Designing a minibinder against an actinomycete cellulose binding domain-containing protein

Target sequence: MCTVTVKVDTSWQGGFQASVTIKNTGTTPIDDWYVSWTMPSGVTISQGWNGTFMQSGTTAMVHAPSWNSTLAPGATATAGFLGSNPSSSPPTPT

Starting binder sequence: DEIFEVDRSEFRRAERAARDGGEAPEFRARDENGRPWNLFVFYDRSSGRYVFLFINIETNEAIPVRDPARIRLRQ

Predicted complex (target, then binder):
């Protein structure tokens, strides 16, 4: 089982750069790992790295790249993306 | 370890764009084997430091640069 953590590392007017941490919380290796998360409304992924990114509406997902496709138990992978939201004001803290 | 060659004026333009809150433009860098990479530059406001990412165009692998000796500015 994999968990996903998405963190906005840097933001600017109309966009942001986020990191995605994928962790295998199980006891067996996971091949071809794949995770999904929910994005704010109006955000699109314009670029991604260290994984193959897909988006449908507010659902985003990243699939393992061929060169980093296996996660040992307790291991993590880190991918990243640029998000675009041209209607967005500065990020809202929570 | 790989050394990346980047045009000096483009590198400085990317630094300015990141500092002003804009995303670094896509431009090419090359490793020692001539393979193409894109450079993205981000400004980490909490530390006041730039983060440099080289992304391999063919594989989509990203290499963060922590060591300035790995970047060679042309011109």
């Amino acid at each position: 089982m994999c968990t996903v953590t998405v963190k906005v590392d840097t933001s600017w007017q109309g966009g942001f750069q986020a990191s995605v941490t994928i962790k295998n919380t199980g006891t067996t290796p996971i091949d071809d790992w794949y995770v999904s998360w929910t994005m704010p409304s109006g955000v699109t992924i314009s670029q991604g790295w260290n994984g193959t990114f897909m988006q449908s509406g507010t659902t985003a997902m990243v699939h393992a790249p061929s060169w980093n496709s296996t996660l040992a138990p307790g291991a993590t992978a880190t991918a990243g993306f640029l998000g675009s939201n041209p209607s967005s004001s500065p990020p809202t803290p929570t | 370890d790989e050394i990346f060659e980047v045009d000096r004026s483009e590198f400085r333009r990317a630094e300015r764009a990141a500092r002003d809150g804009g995303e670094a433009p896509e431009f090419r860098a090359r490793d020692e084997n001539g393979r193409p990479w894109n450079l993205f530059v981000f400004y980490d406001r909490s530390s006041g430091r730039y983060v440099f990412l080289f992304i391999n165009i063919e594989t989509n692998e990203a290499i963060p640069v922590r060591d300035p000796a790995r970047i060679r500015l042309r011109q």

The structures and outcomes described here come from a structural model, so they are plausible predictions that no measurement has verified.

1. Introduced into the starting binder, aspartate in place of Asn60 produces a predicted loss in binding. The mutation turns a neutral amide in strand 5 into a charged carboxylate. Neither sequence is placed on the target with confidence, so contacts cannot explain the loss. The starting binder remains the parent, meaning the best design so far, on which each variant is built.

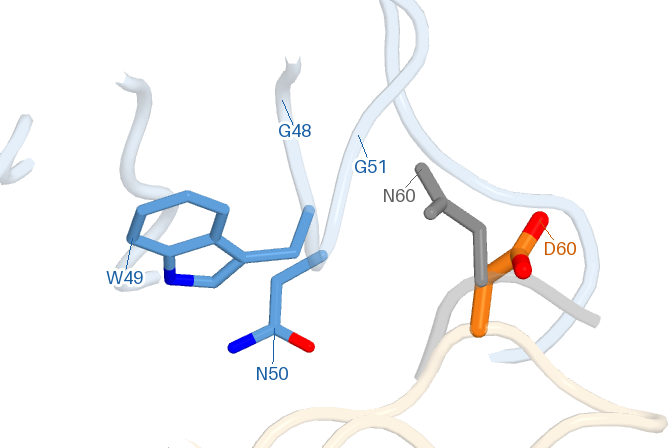
Aspartate in place of Asn60 near target Gly48, Trp49, Asn50 and Gly51, with the old side chain gray, the new one orange and target residues blue. Dashes in these pictures mark polar contacts in a single prediction; some don't hold up in repeat predictions, and the text doesn't count them.

2. The variant with leucine in place of Glu23 is predicted to bind more avidly than the parent. A credible pose now appears, with this loop residue lying against the target's Trp12 and Leu82. These nonpolar surfaces presumably suit a hydrocarbon side chain better than a carboxylate, which is costly to strip of water. The variant becomes the parent.

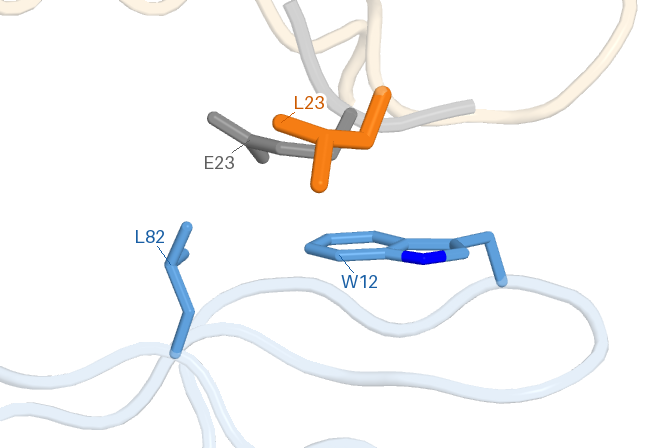
Leucine in place of Glu23, with target Trp12 and Leu82.

3. With histidine in place of Phe40 and tyrosine in place of Leu53, the binder's predicted hold is much looser. In the parent, Phe40 in strand 3 rests on the target's Gln47 and Leu82, and Leu53 in strand 4 meets the target's Trp49. The variant has no dependable pose. Both mutations add polar groups at packing positions, but their effects cannot be separated. Neither is kept.

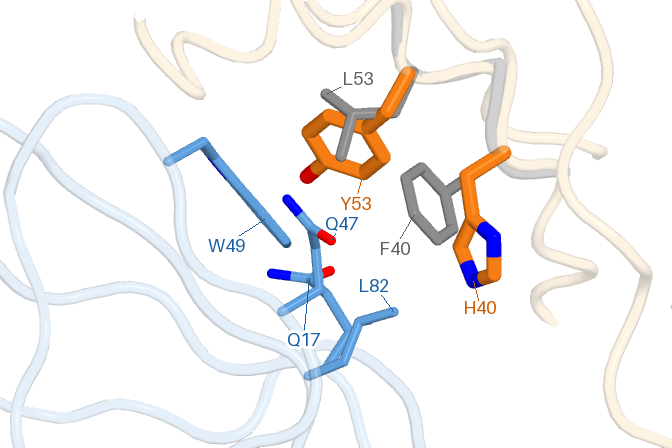
Histidine in place of Phe40 and tyrosine in place of Leu53, laid onto the parent's pose, with target Gln17, Gln47, Trp49 and Leu82.

4. Carrying leucine in place of Phe42, the binder is improved in predicted binding. Phenylalanine at this strand 3 position contacts the target's Gln17, while leucine reaches Trp12 as well. The smaller, branched side chain probably fits between them more easily than a flat ring does. Leu42 is carried forward.

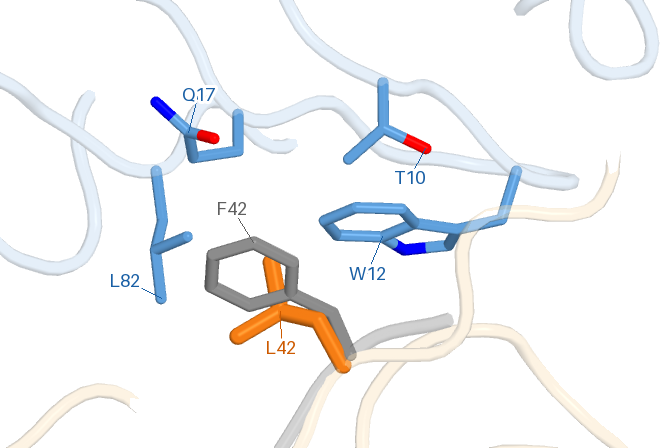
Leucine in place of Phe42, with target Thr10, Trp12, Gln17 and Leu82.

5. According to the prediction, tyrosine in place of Leu42 makes the binder worse at holding the target. Tyrosine contacts the target's Thr10 and Gln17 and hydrogen-bonds to the latter, but gives up leucine's contact with Trp12. A new hydrogen bond replaces bonds to water, and here it apparently does not repay the change in fit. Leucine stays.

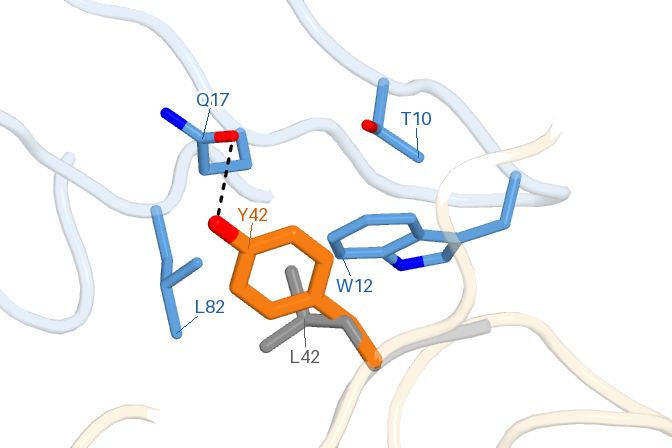
Tyrosine in place of Leu42, with target Thr10, Trp12, Gln17 and Leu82.

6. Introduced into the parent, glutamine in place of Ala62 produces a large predicted loss in binding. Ala62, in strand 5, sits against the target's Trp49 while its backbone hydrogen-bonds to the target's Asn50. With glutamine, the model no longer settles on a pose. So close a backbone approach may leave no room for a long side chain. The mutation is dropped.

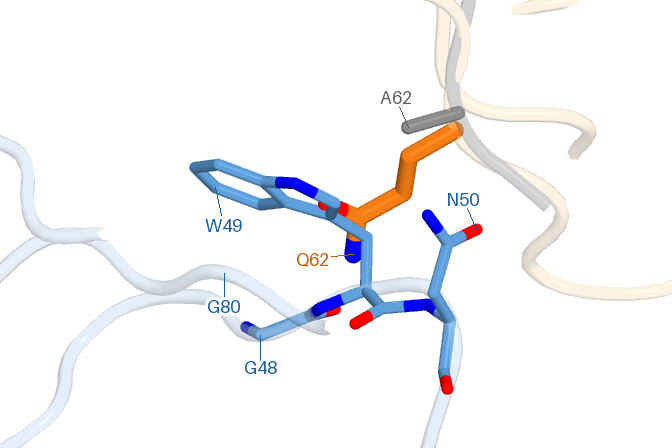
Glutamine in place of Ala62, laid onto the parent's pose, with target Gly48, Trp49, Asn50 and Gly80.

7. The variant with glycine in place of Ala62 is expected to bind far more avidly than the parent. The contact with the target's Trp49 goes, the backbone bond to Asn50 stays, and the binder's Asn60 gains a hydrogen bond to the backbone of Asn50. Even a methyl group seems to have kept strand 5 from seating fully. This variant is the new parent.

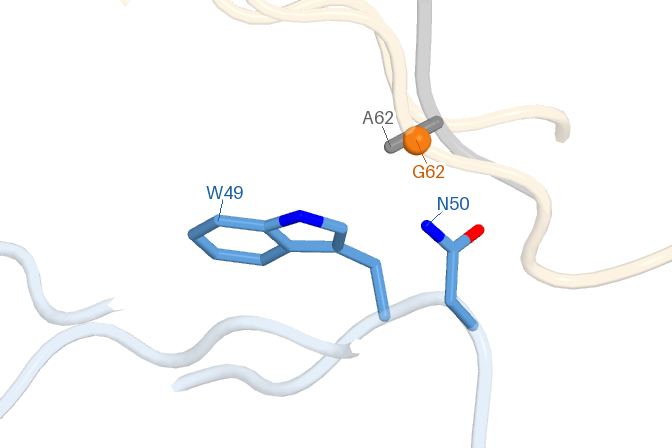
Glycine in place of Ala62, with target Trp49 and Asn50.

8. With tyrosine in place of Leu42, now alongside Gly62, the predicted hold is much looser. This time tyrosine keeps the contacts with the target's Trp12 and Gln17, adds Thr10 and hydrogen-bonds to Gln17. Elsewhere, however, the binder's Asn60 loses its newly gained bond to Asn50. The bulky ring may shift the whole binder, so extra local contacts need not mean a better fit. Leu42 is retained.

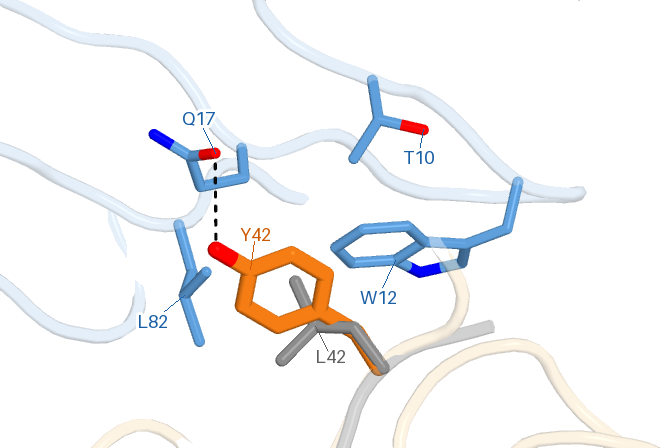
Tyrosine in place of Leu42 in the Gly62 parent, with target Thr10, Trp12, Gln17 and Leu82.

9. Carrying glutamine in place of Glu61, the binder is essentially unchanged in predicted binding. Either residue at this strand 5 position lies against the target's Trp67. They have nearly the same shape, which suggests that the contact depends little on charge. The parent stays as it is.

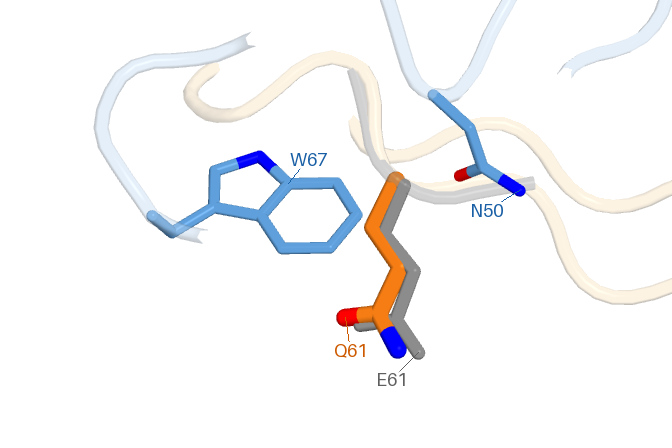
Glutamine in place of Glu61, with target Asn50 and Trp67.

10. According to the prediction, glutamine in place of Glu61 together with isoleucine in place of Pro64 makes the binder better at holding the target. Gln61 still meets the target's Trp67. Further along strand 5, Pro64 has no lasting contact, and Ile64 only grazes the target's Gln17 and Trp49. Meanwhile the binder's Leu42 gains target Thr10, and its Leu53 gains target Leu82. Since Gln61 alone makes no difference, the gain points to Ile64, perhaps because removing proline lets the sheet settle. Both mutations are carried forward.

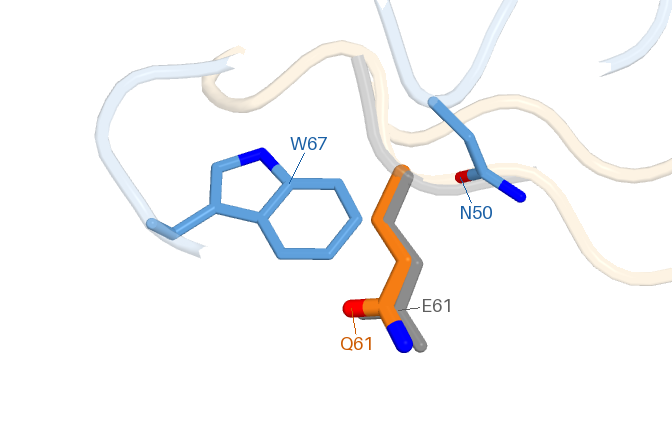
Glutamine in place of Glu61, one of this variant's two mutations, with target Asn50 and Trp67.

11. Introduced into the parent, valine in place of Ile55 produces no net change in predicted binding. Isoleucine in strand 4 touches the target's Gln47 and Trp49, whereas valine, one carbon shorter, reaches only Trp49. Nonpolar contact with the tryptophan seems to be the more useful of the two. Ile55 remains.

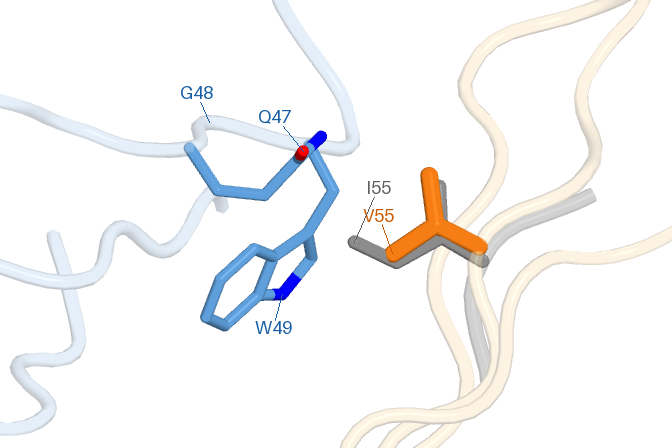
Valine in place of Ile55, with target Gln47, Gly48 and Trp49.

12. The variant with asparagine in place of Gly62 is predicted to bind far less avidly than the parent. Glycine allows a backbone hydrogen bond to the target's Asn50, but with asparagine the pose becomes uncertain altogether. Although shorter than glutamine, asparagine is probably still too large for the site. Glycine stays.

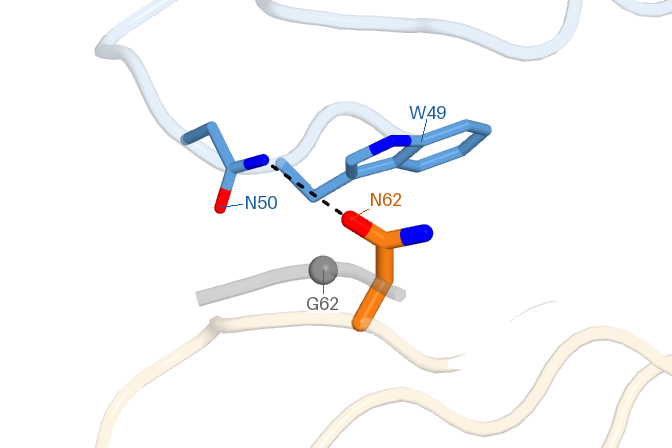
Asparagine in place of Gly62, with target Trp49 and Asn50.

13. With lysine in place of Gly62, the predicted hold is much looser. Again the parent's arrangement, with its backbone bond to the target's Asn50, gives way to no reliable pose. Charged and neutral side chains fare alike here, and even alanine trails glycine, so lack of space is the simplest inference. The mutation is discarded.

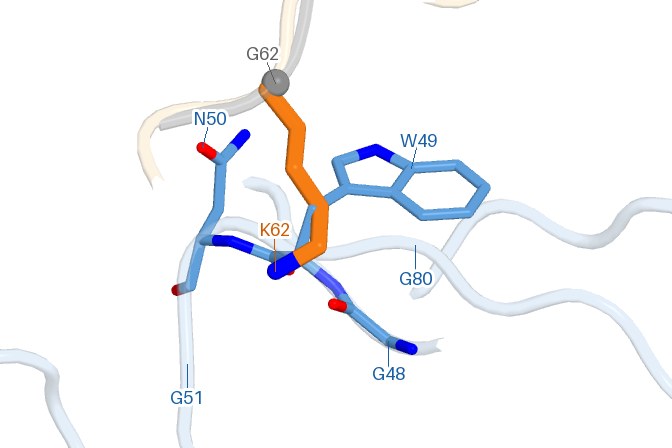
Lysine in place of Gly62, laid onto the parent's pose, with target Gly48, Trp49, Asn50, Gly51 and Gly80.

14. Carrying threonine in place of Gly21 and phenylalanine in place of Leu53, the binder is greatly impaired in predicted binding. Gly21, in helix 1, skims the target's Trp12 and Gln13, and threonine skims only Trp12. Phe53 keeps leucine's contact with the target's Trp49 but trades Leu82 for Gln17. Both variants with a ring at position 53 fare badly, which hints at crowding, but each has a second mutation that could be responsible. Neither mutation is kept.

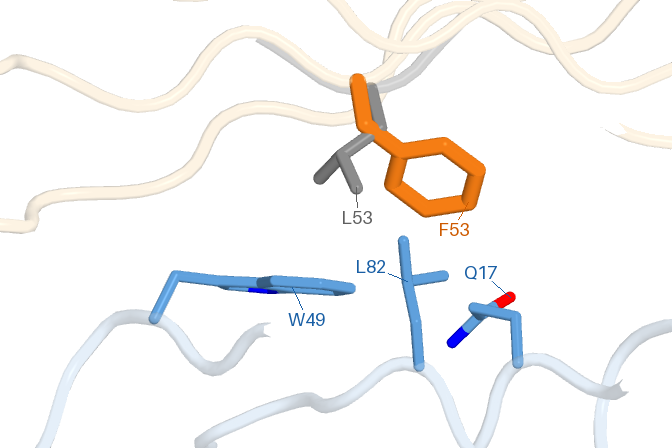
Phenylalanine in place of Leu53, one of this variant's two mutations, with target Gln17, Trp49 and Leu82.

15. According to the prediction, leucine in place of Phe40 makes the binder no better or worse at holding the target. Leucine only brushes the target's Gln47 and Leu82, where phenylalanine rests firmly. The binder's Leu53 also loses Leu82, and its Asn60 loses a bond to the Asn50 backbone. The contacts do not explain why these losses cost so little. The parent keeps Phe40.

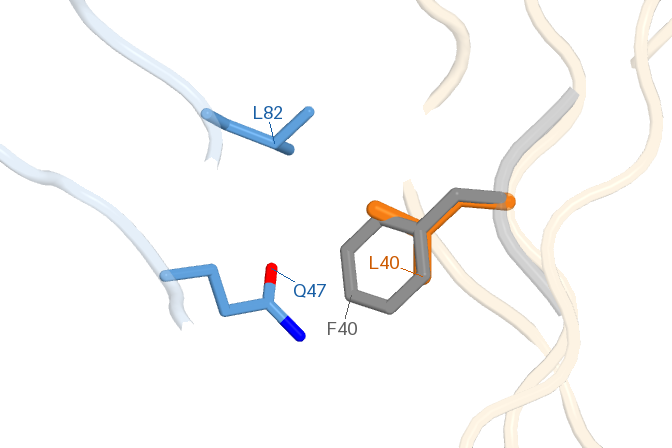
Leucine in place of Phe40, with target Gln47 and Leu82.

16. Introduced into the parent, tryptophan in place of Gly22 produces no net change in predicted binding. This loop glycine hardly reaches the target's Trp12. Tryptophan lies against the target's Gln13, and the binder's Gly21 gains a backbone-to-backbone hydrogen bond with that residue. In exchange, binder residues Leu23, Phe40 and Asp44 lose contact with target Leu82, Gln47 and Thr10, respectively. Gains and losses appear to cancel, and Gly22 stays.

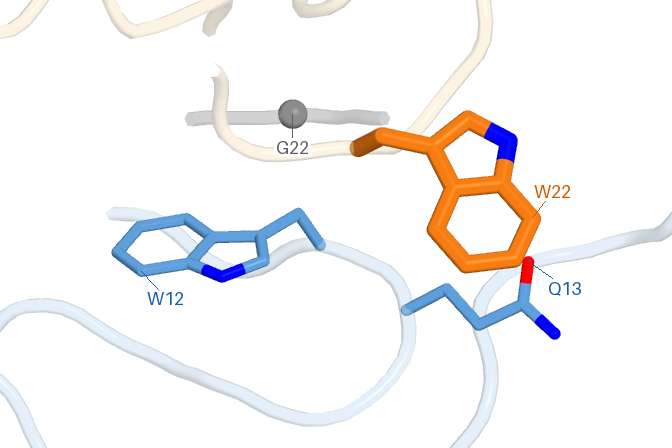
Tryptophan in place of Gly22, with target Trp12 and Gln13.

17. The variant with glutamate in place of both Ile55 and Asn60 is expected to bind far less avidly than the parent. Glu55 touches and hydrogen-bonds to the target's Gln47 but leaves Trp49. In the parent, Asn60 also meets Trp49 and hydrogen-bonds to the target backbone at Gly48, Asn50 and Gly51. Glu60 keeps only the link between its own backbone and that of Asn50. Unlike an amide, a carboxylate cannot donate hydrogen bonds, which may also bear on the earlier aspartate result. The loss cannot be assigned to either mutation alone, and both are dropped.

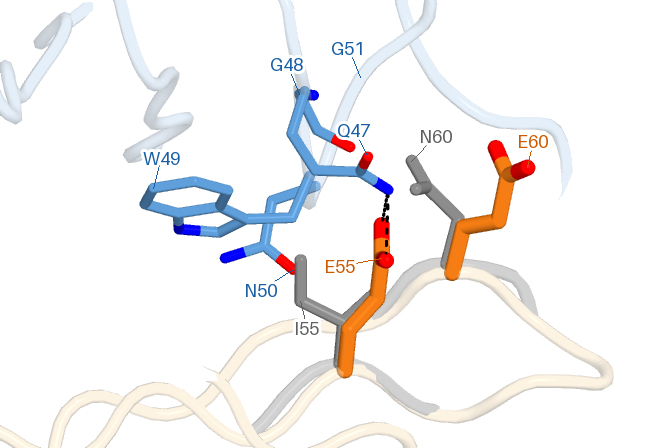
Glutamate in place of Ile55 and Asn60, with target Gln47, Gly48, Trp49, Asn50 and Gly51.

18. With aspartate in place of Gly21, the predicted hold is neither tighter nor looser. Both residues make only glancing contact with the target's Trp12 and Gln13. This helix position probably lies at the rim of the interface, where a charge can stay in water. The parent is unchanged.

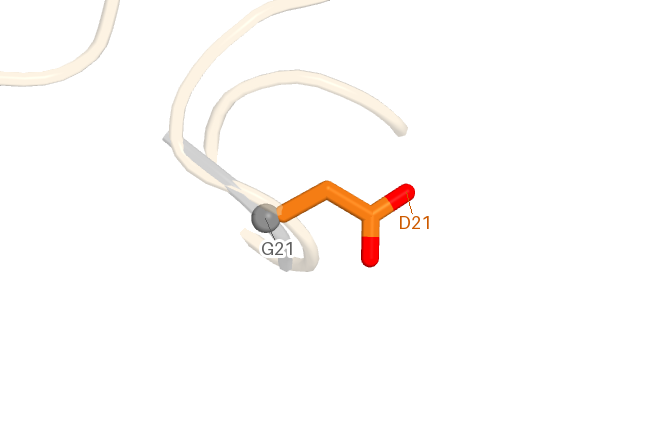
Aspartate in place of Gly21, with no target residue close enough to be drawn.

19. Carrying arginine in place of Phe40, the binder is about unchanged in predicted binding. Packing against the target's Gln47 and Leu82 gives way to a hydrogen bond with Gln47. The binder's Glu26 also bonds to Gln47, and its Asp44 and Arg45 bond to the backbone of target Ser11. However, binder residues Leu42 and Leu53 lose target Thr10 and Leu82, respectively, and Asn60 loses a bond to the Asn50 backbone. The new polar contacts seem merely to offset these losses, and Phe40 stays.

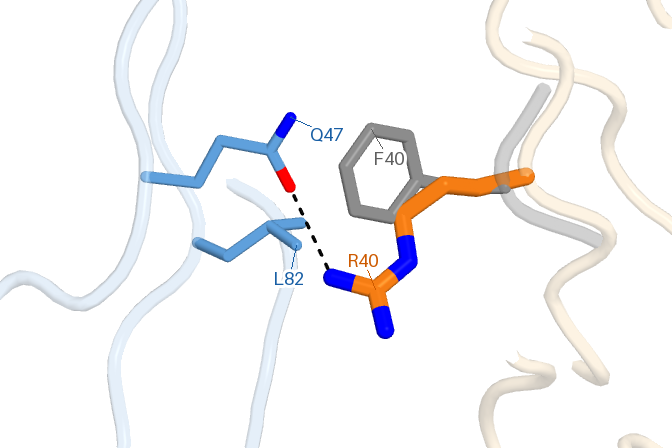
Arginine in place of Phe40, with target Gln47 and Leu82.

The best design overall is variant 10, which differs from the start by Leu23, Leu42, Gln61, Gly62 and Ile64. Its interface is modelled with confidence, and it is predicted to bind far better than the starting binder.

Final binder sequence: DEIFEVDRSEFRRAERAARDGGLAPEFRARDENGRPWNLFVLYDRSSGRYVFLFINIETNQGIIVRDPARIRLRQ

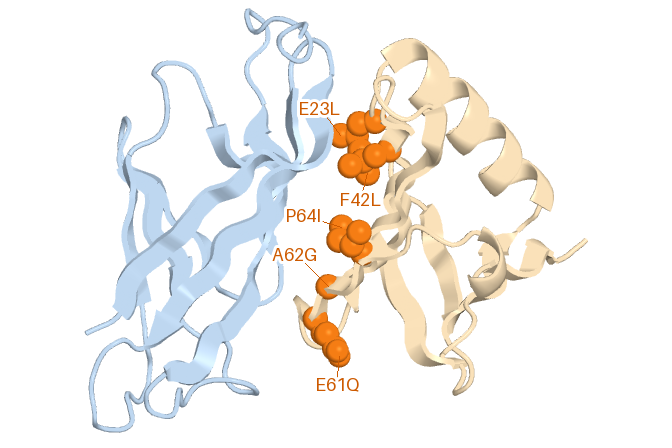
The final complex, with the target pale blue, the binder pale orange and the side chains that differ from the start as orange spheres.

For this target, the predictions favor compact nonpolar side chains over the strand surface around Trp12, Gln17, Trp49 and Leu82. On the binder, that means leucine at 23 against target Trp12 and Leu82, and leucine at 42 against Thr10, Trp12 and Gln17. The target's Trp49 is covered by the binder's Leu53 and by isoleucine or valine at 55.

They also favor a close backbone approach to the target's Gly48 to Gly51 stretch. The binder's Asn60 supplies hydrogen bonds there, and glycine at 62 appears to leave the necessary room. Beside them, the backbone of binder Thr59 bonds to target Trp67, and either glutamine or glutamate at 61 lies against it. With Gln61 present, isoleucine is preferred to proline at 64. There is more freedom at the binder's position 40, which accepts phenylalanine, leucine or arginine, and at 21 and 22, which tolerate aspartate and tryptophan, respectively.

The predictions argue against a side chain at 62, an aromatic ring at 42, glutamate at 23 and aspartate at 60. Rings at 53 and glutamate at 55 or 60 are also suspect, though they appear only in paired mutations. Throughout, a good overall fit seems to count for more than an added hydrogen bond.